# Tuning a minibinder against a Burkholderiales protein

The target is a cytoplasmic protein from Burkholderiales, possibly just one domain of it. Its site is a largely hydrophobic stretch of strands, bordered by loops and polar residues. The binder is a helical minibinder of 77 residues. All structures and binding effects here are computed, not measured.

Target: MPKLNLIVHGSFLAALLALSGGAALAQDPTKVAPEIYKVTSDNQYARVLDIHLKPGAKSPMHSHPGYVAVALTPCKVRFSTPGGKSQEVEFKSGEASWRDSESHSVENLGTAECHVMNIEVKNATKEKKK

Starting binder: MSEEEKEEKELMEKVIREILLEILKRFLEEKSKKKGGSSEEDEEEPEKMYKNVRKILQIVFKAFVKGGDFEDFLKSQ

This is the structural model for those sequences.
Amino acid sequence: MPKLNLIVHGSFLAALLALSGGAALAQDPTKVAPEIYKVTSDNQYARVLDIHLKPGAKSPMHSHPGYVAVALTPCKVRFSTPGGKSQEVEFKSGEASWRDSESHSVENLGTAECHVMNIEVKNATKEKKK
Amino acid sequence: MSEEEKEEKELMEKVIREILLEILKRFLEEKSKKKGGSSEEDEEEPEKMYKNVRKILQIVFKAFVKGGDFEDFLKSQ
Repeated sequence: MPKLNLIVHGSFLAALLALSGGAALAQDPTKVAPEIYKVTSDNQYARVLDIHLKPGAKSPMHSHPGYVAVALTPCKVRFSTPGGKSQEVEFKSGEASWRDSESHSVENLGTAECHVMNIEVKNATKEKKK
Repeated sequence: MSEEEKEEKELMEKVIREILLEILKRFLEEKSKKKGGSSEEDEEEPEKMYKNVRKILQIVFKAFVKGGDFEDFLKSQ
């Protein structure tokens, strides 16, 4: 009966889709946009990125683990997610904040270059509270 | 504390200090570039700059040492 062949093809297609989905979500910014995201150090505790995004430039979609973003210059950017939502954010020079793991593209809406450092945390410790 | 735990703590603290120095260096470099261009950020008030730098470094330190005290970390150097 030809129906057994259809079942086997269905299972094979499901496995392929699962593999494709996983790969599409894990794009390293230093590989997809090496001209914007440059590694300055990389060790067992952290990877540090030095980021230069020219006025009007937009990064490709990429993924970050949890990190601290440090704005070295004022920055006005638009973050866009794979789901199509976007958010405009302004950072002051010297502003730092924790960001959870995320995937996004980033567009510089300002007239000056955005210069940012990302400190990706690979390992952290917990100290006993006082 | 085991010798292994002591060595790991020392290595992590060394990495944290190196990251903090890199941040400080680049931040000062950007301040130097904007000396003639930025109105509010051209202000050469050392106390204000010191407070801003310490705030950045504290946020970075706490990302690595959950619940840690940044002042104690500085004193232990």

Every mutation is in the binder and is made on the working design, the best so far. Mutations come in pairs, so explanations are inferences.

## Design 1

Problem: What follows from isoleucine 19 to asparagine with alanine 63 to glycine?

Solution: A large predicted loss, with no reliable placement of the binder. Ile19, in helix 1, lay against target Val48 and Ile119, and Ala63, in helix 2, against target Trp98. Asparagine probably suits that greasy surface poorly, and glycine can loosen helices.

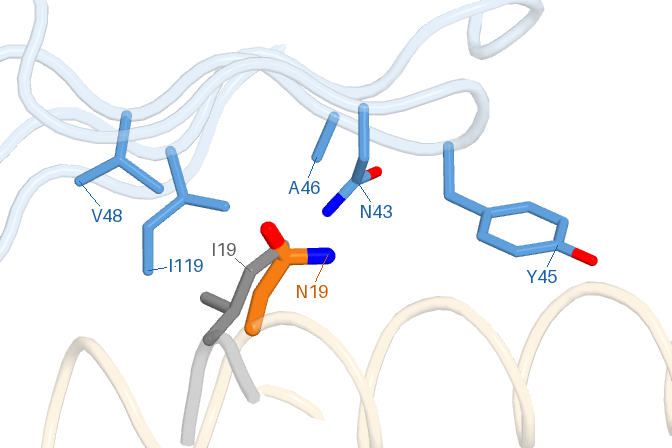
Isoleucine 19 to asparagine near target Val48 and Ile119, with the old side chain gray, the new orange and the target blue. Each close-up shows one of several predicted models, with close polar atoms joined by dashes; the text follows the consensus of the predictions, so the two can differ.

## Design 2

Problem: How do isoleucine 56 to threonine and valine 60 to leucine fare?

Solution: They score far below the working design. In helix 2, Thr56 hydrogen-bonds to the target's Gly94 backbone, and Leu60 reaches target Val68 and Ile119. Burying a polar threonine may cost more than these contacts repay.

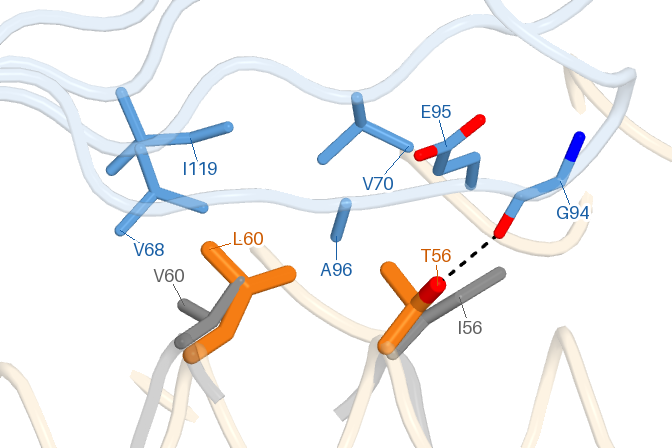
Isoleucine 56 to threonine and valine 60 to leucine near target Val68, Val70 and Gly94.

## Design 3

Problem: What about glutamate 8 to arginine with arginine 26 to lysine?

Solution: Predicted binding is reduced. Position 8, early in helix 1, loses its backbone hydrogen bond to target Tyr45. Lys26 keeps the salt bridge to target Asp50 but leaves Leu72, so charge alone may not suffice.

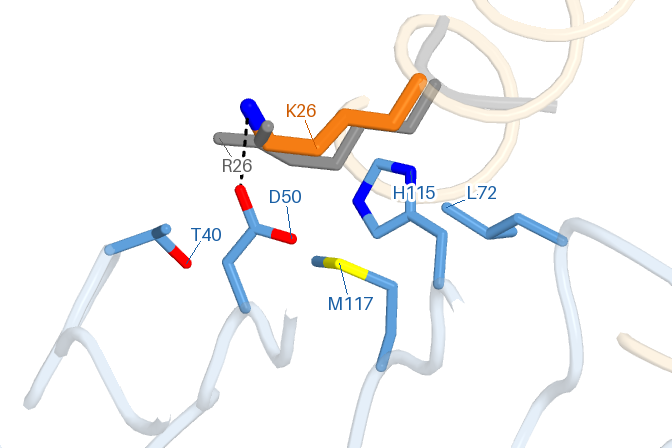
Arginine 26 to lysine near target Asp50, Leu72 and Met117.

## Design 4

Problem: What do phenylalanine 70 to leucine and aspartate 72 to glutamate do?

Solution: They bring a predicted gain and are carried forward. Neither helix 3 position had a lasting target contact. Now the binder resettles and Leu70 meets target Trp98, a plausible hydrophobic benefit, while Glu72 stays clear.

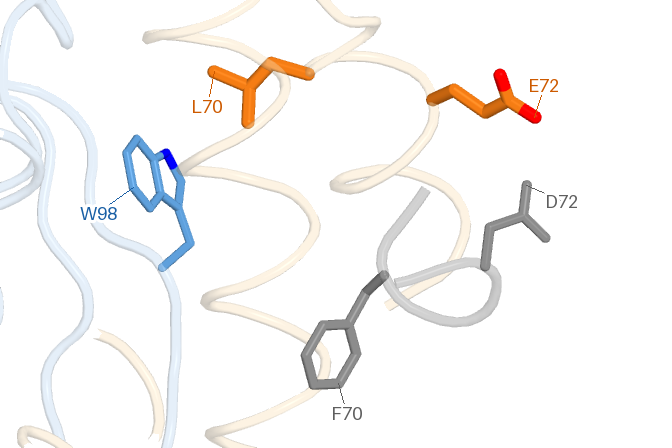
Phenylalanine 70 to leucine and aspartate 72 to glutamate with target Trp98, the old binder laid onto the new pose.

## Design 5

Problem: Where do glutamate 8 to lysine and leucine 74 to arginine lead?

Solution: The design ranks lower. Arg74, in helix 3, gains a salt bridge to target Asp100, but the binder moves, losing backbone hydrogen bonds from position 8 to target Tyr45 and from its Glu44 to target Ser93.

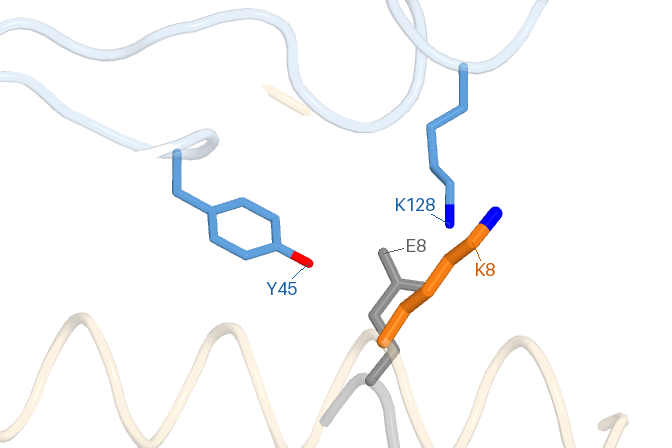
Glutamate 8 to lysine near target Tyr45 and Lys128.

## Design 6

Problem: How does glutamate 8 to threonine work with phenylalanine 27 to leucine?

Solution: The pair is computed to be unfavorable. The hydrogen bond to target Tyr45 disappears again. The smaller Leu27, in helix 1, keeps target Leu72 and Gly94 but gives up Ser93.

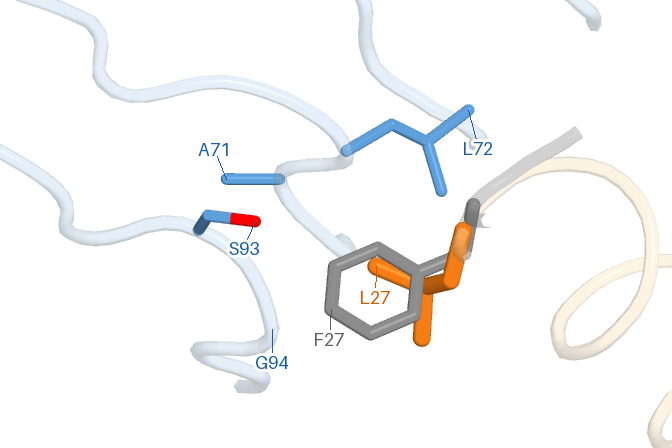
Phenylalanine 27 to leucine near target Leu72, Ser93 and Gly94.

## Design 7

Problem: And phenylalanine 27 to leucine with glutamate 43 to leucine?

Solution: Predicted binding is essentially unchanged, and neither is kept. Leu27 only grazes the target, while loop residue 43 moves from target Ser93 to Thr73. Either this compensates, or design 6 suffered mainly from position 8.

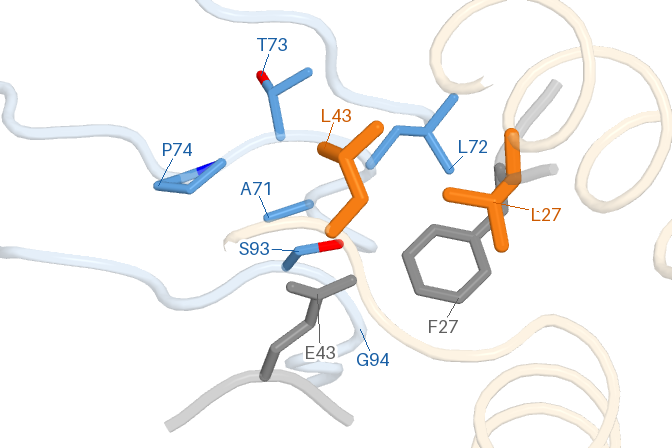
Phenylalanine 27 and glutamate 43 to leucine near target Leu72, Thr73 and Ser93.

## Design 8

Problem: What comes of valine 53 to tyrosine with glutamine 77 to isoleucine?

Solution: A predicted loss. Val53, in helix 2, touched target Val70; tyrosine, perhaps too bulky, does not, and the binder repositions. Terminal residue 77 stays off the interface.

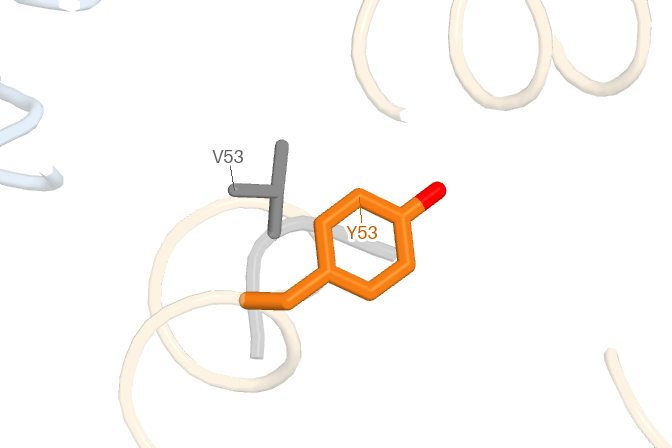
Valine 53 to tyrosine, the old binder laid onto the new pose, with no target residue near enough to draw.

## Design 9

Problem: What results from isoleucine 23 to tryptophan and glutamate 44 to asparagine?

Solution: The design ranks far lower, and its placement is uncertain. Ile23, in helix 1, nestled among target Val70, Met117 and Ile119, where tryptophan probably lacks room. Changing the loop beside target Ser93 may also contribute.

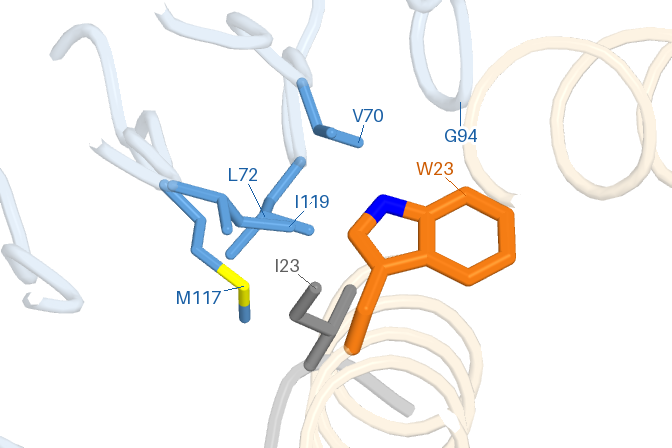
Isoleucine 23 to tryptophan near target Val70, Met117 and Ile119.

## Design 10

Problem: How do methionine 49 to leucine and phenylalanine 61 to methionine compare?

Solution: They score below the working design. In helix 2, Leu49 loses target Val70, and Met61 keeps target Val121 but loses Tyr45 and Ala46. Shape seems to matter as well as hydrophobicity.

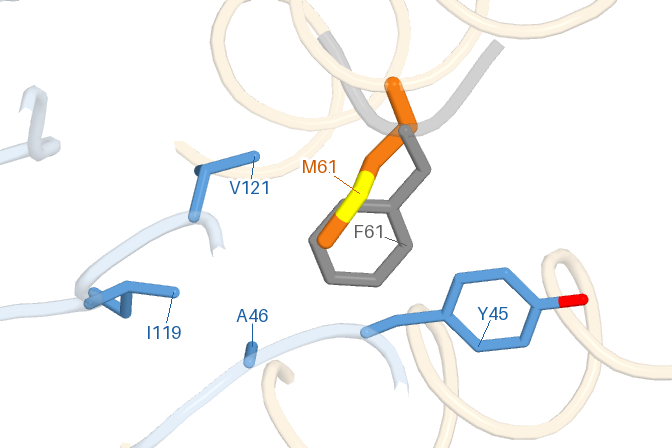
Phenylalanine 61 to methionine near target Tyr45, Ala46 and Val121.

## Design 11

Problem: What happens with glutamate 30 to arginine and leucine 57 to phenylalanine?

Solution: Predicted binding is sharply reduced. In helix 1, Arg30 turns a like-charge approach to target Glu113 into a salt bridge, but drops the hydrogen bond to His115. Phe57 still touches target Ile119 and may crowd helix 2.

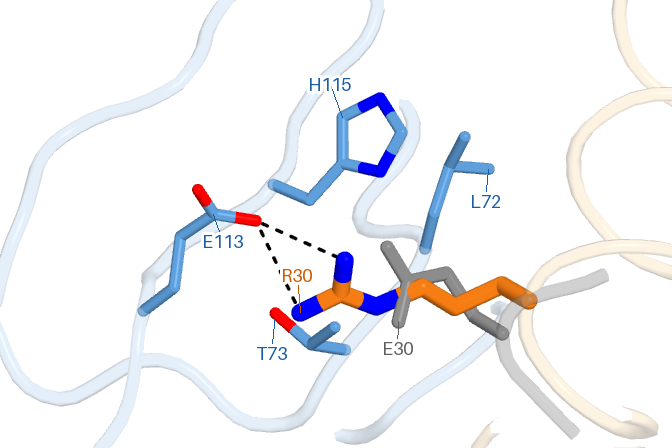
Glutamate 30 to arginine near target Glu113 and His115.

## Design 12

Problem: What is the effect of methionine 12 to isoleucine with aspartate 42 to valine?

Solution: The design ranks about level and is not kept. Ile12 preserves helix 1's hydrophobic contact with target Tyr45. Loop residue 42 only brushed target Lys92 and Ser93, so leaving them probably costs little.

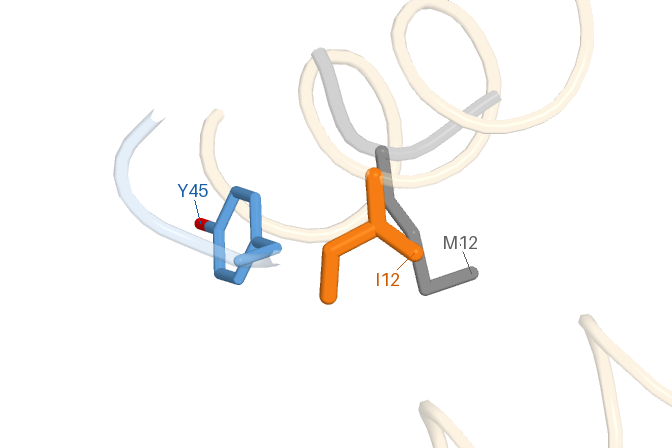
Methionine 12 to isoleucine beside target Tyr45.

## Design 13

Problem: How about valine 53 to asparagine with leucine 57 to tyrosine?

Solution: The pair is computed to be highly unfavorable. Helix 2 loses their respective contacts with target Val70 and Ile119 as the binder moves. Both positions seem to prefer aliphatic side chains to polar or aromatic ones.

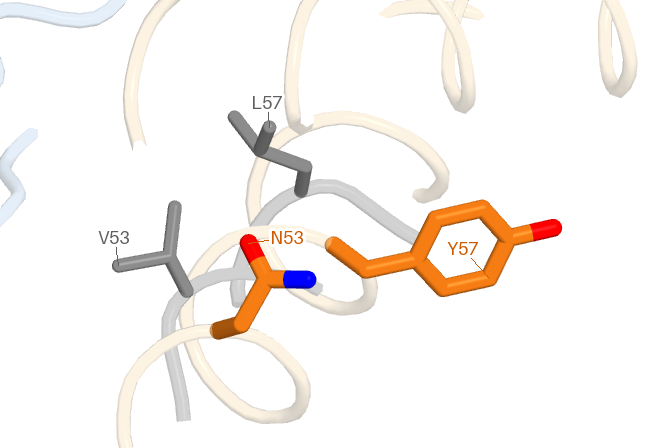
Valine 53 to asparagine and leucine 57 to tyrosine, the old binder laid onto the new pose, with no target residue in range.

## Design 14

Problem: What do phenylalanine 27 to proline and methionine 49 to glutamine produce?

Solution: A large predicted loss, with no dependable binding arrangement. Both originals lay against target Gly94. Proline likely disrupts helix 1, and glutamine brings polarity to where methionine met target Val70.

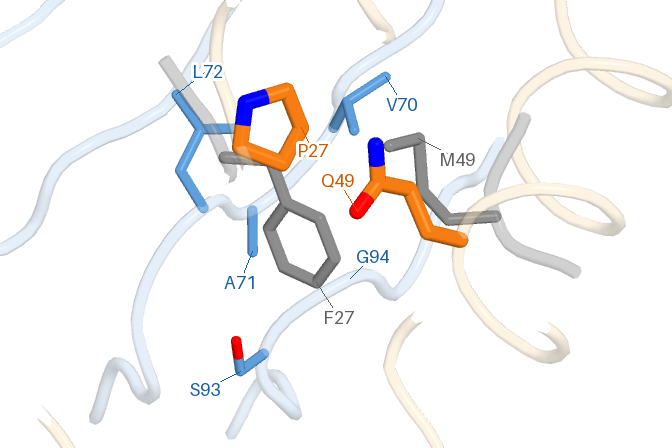
Phenylalanine 27 to proline and methionine 49 to glutamine near target Val70, Leu72 and Gly94, laid onto the earlier pose.

## Design 15

Problem: Where do glutamate 44 to isoleucine and aspartate 69 to threonine land?

Solution: Predicted binding is improved, and this becomes the working design. Loop residue Ile44 keeps the backbone hydrogen bond to target Ser93 and now rests against that residue as well as Gly94. This snugger fit may help, though Thr69, in a loop off the interface, could contribute.

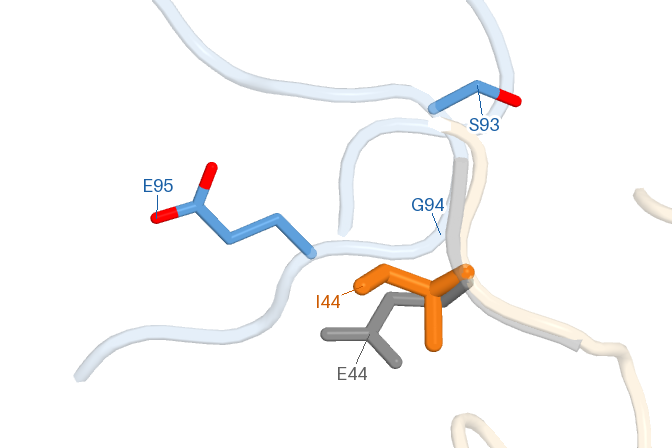
Glutamate 44 to isoleucine near target Ser93, Gly94 and Glu95.

## Design 16

Problem: What follows from leucine 11 to asparagine with glutamate 43 to proline?

Solution: No clear predicted change, so neither stays. In helix 1, position 11 trades contact with target Tyr45 for a hydrogen bond to Gln44. Pro43 eases away from target Ser93, while binder Asp42 gains a salt bridge to target Lys92. The exchanges may balance.

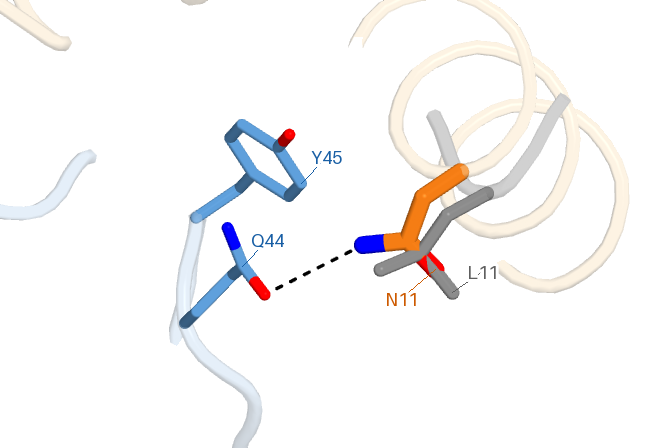
Leucine 11 to asparagine near target Gln44 and Tyr45.

## Design 17

Problem: How do valine 15 to isoleucine and glycine 68 to arginine perform?

Solution: They score about even with the working design and are dropped. Ile15, in helix 1, adds target Asn43 to its Tyr45 contact. Loop residue 68 loses only a faint touch with target Lys128.

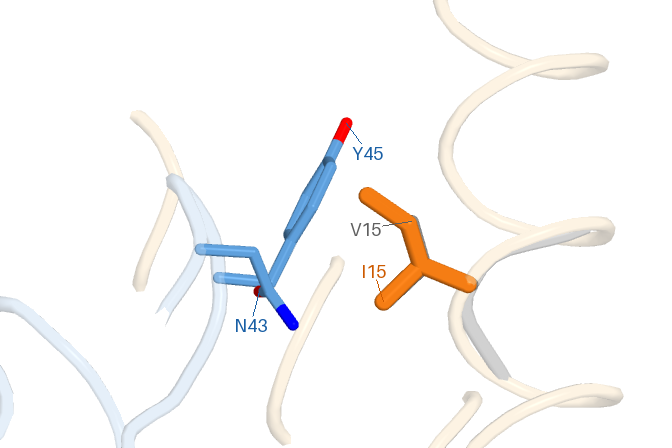
Valine 15 to isoleucine near target Asn43 and Tyr45.

## Design 18

Problem: What about valine 60 to tryptophan with phenylalanine 64 to methionine?

Solution: The design ranks lower. Both helix 2 positions lose target Trp98, and Met64 trades target Val121, Asn123 and Ala124 for Thr125. Bulky Trp60 reaches target Tyr45, perhaps displacing binder Phe61, which loses that contact.

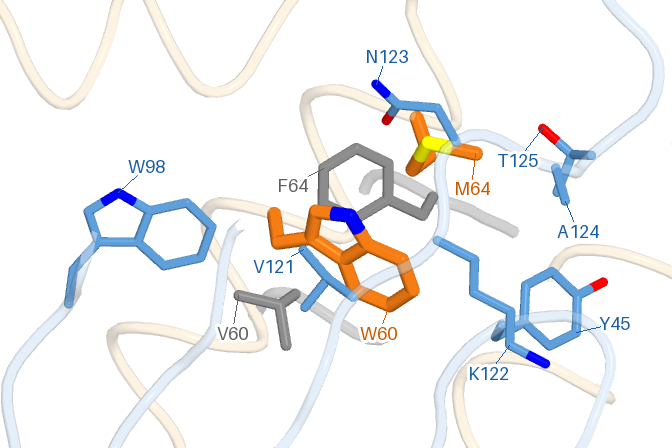
Valine 60 to tryptophan and phenylalanine 64 to methionine near target Tyr45, Trp98 and Val121.

## What the target wants

Design 15 is the overall best, ranking above the start with a confidently predicted interface. It carries Ile44, Thr69, Leu70 and Glu72.

Final binder: MSEEEKEEKELMEKVIREILLEILKRFLEEKSKKKGGSSEEDEIEPEKMYKNVRKILQIVFKAFVKGGTLEEFLKSQ

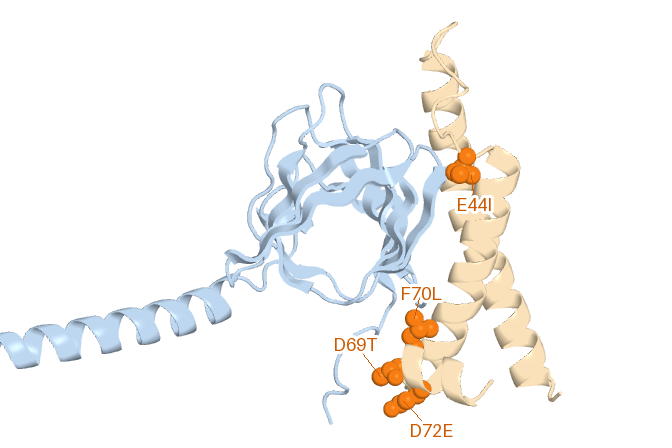
The final complex, target pale blue and binder pale orange, with side chains differing from the start as orange spheres.

The predictions favor aliphatic binder residues at 19, 23, 53, 56, 57 and 60, covering target Val48, Val68, Val70, Ile119 and Val121. They also favor binder Met49 against target Val70, and the rings of Phe61 and Phe64 against target Tyr45 and Trp98, respectively.

Around this core, the favored design pairs binder Arg26 with target Asp50, Glu30 with target His115, Ile44 with target Ser93 and Leu70 with target Trp98. Binder positions 11, 12, 15, 42, 43 and 68 appear more forgiving.

The predictions argue against polar or oversized replacements in the core, proline or glycine within the contacting helices, and new salt bridges gained at the expense of existing contacts.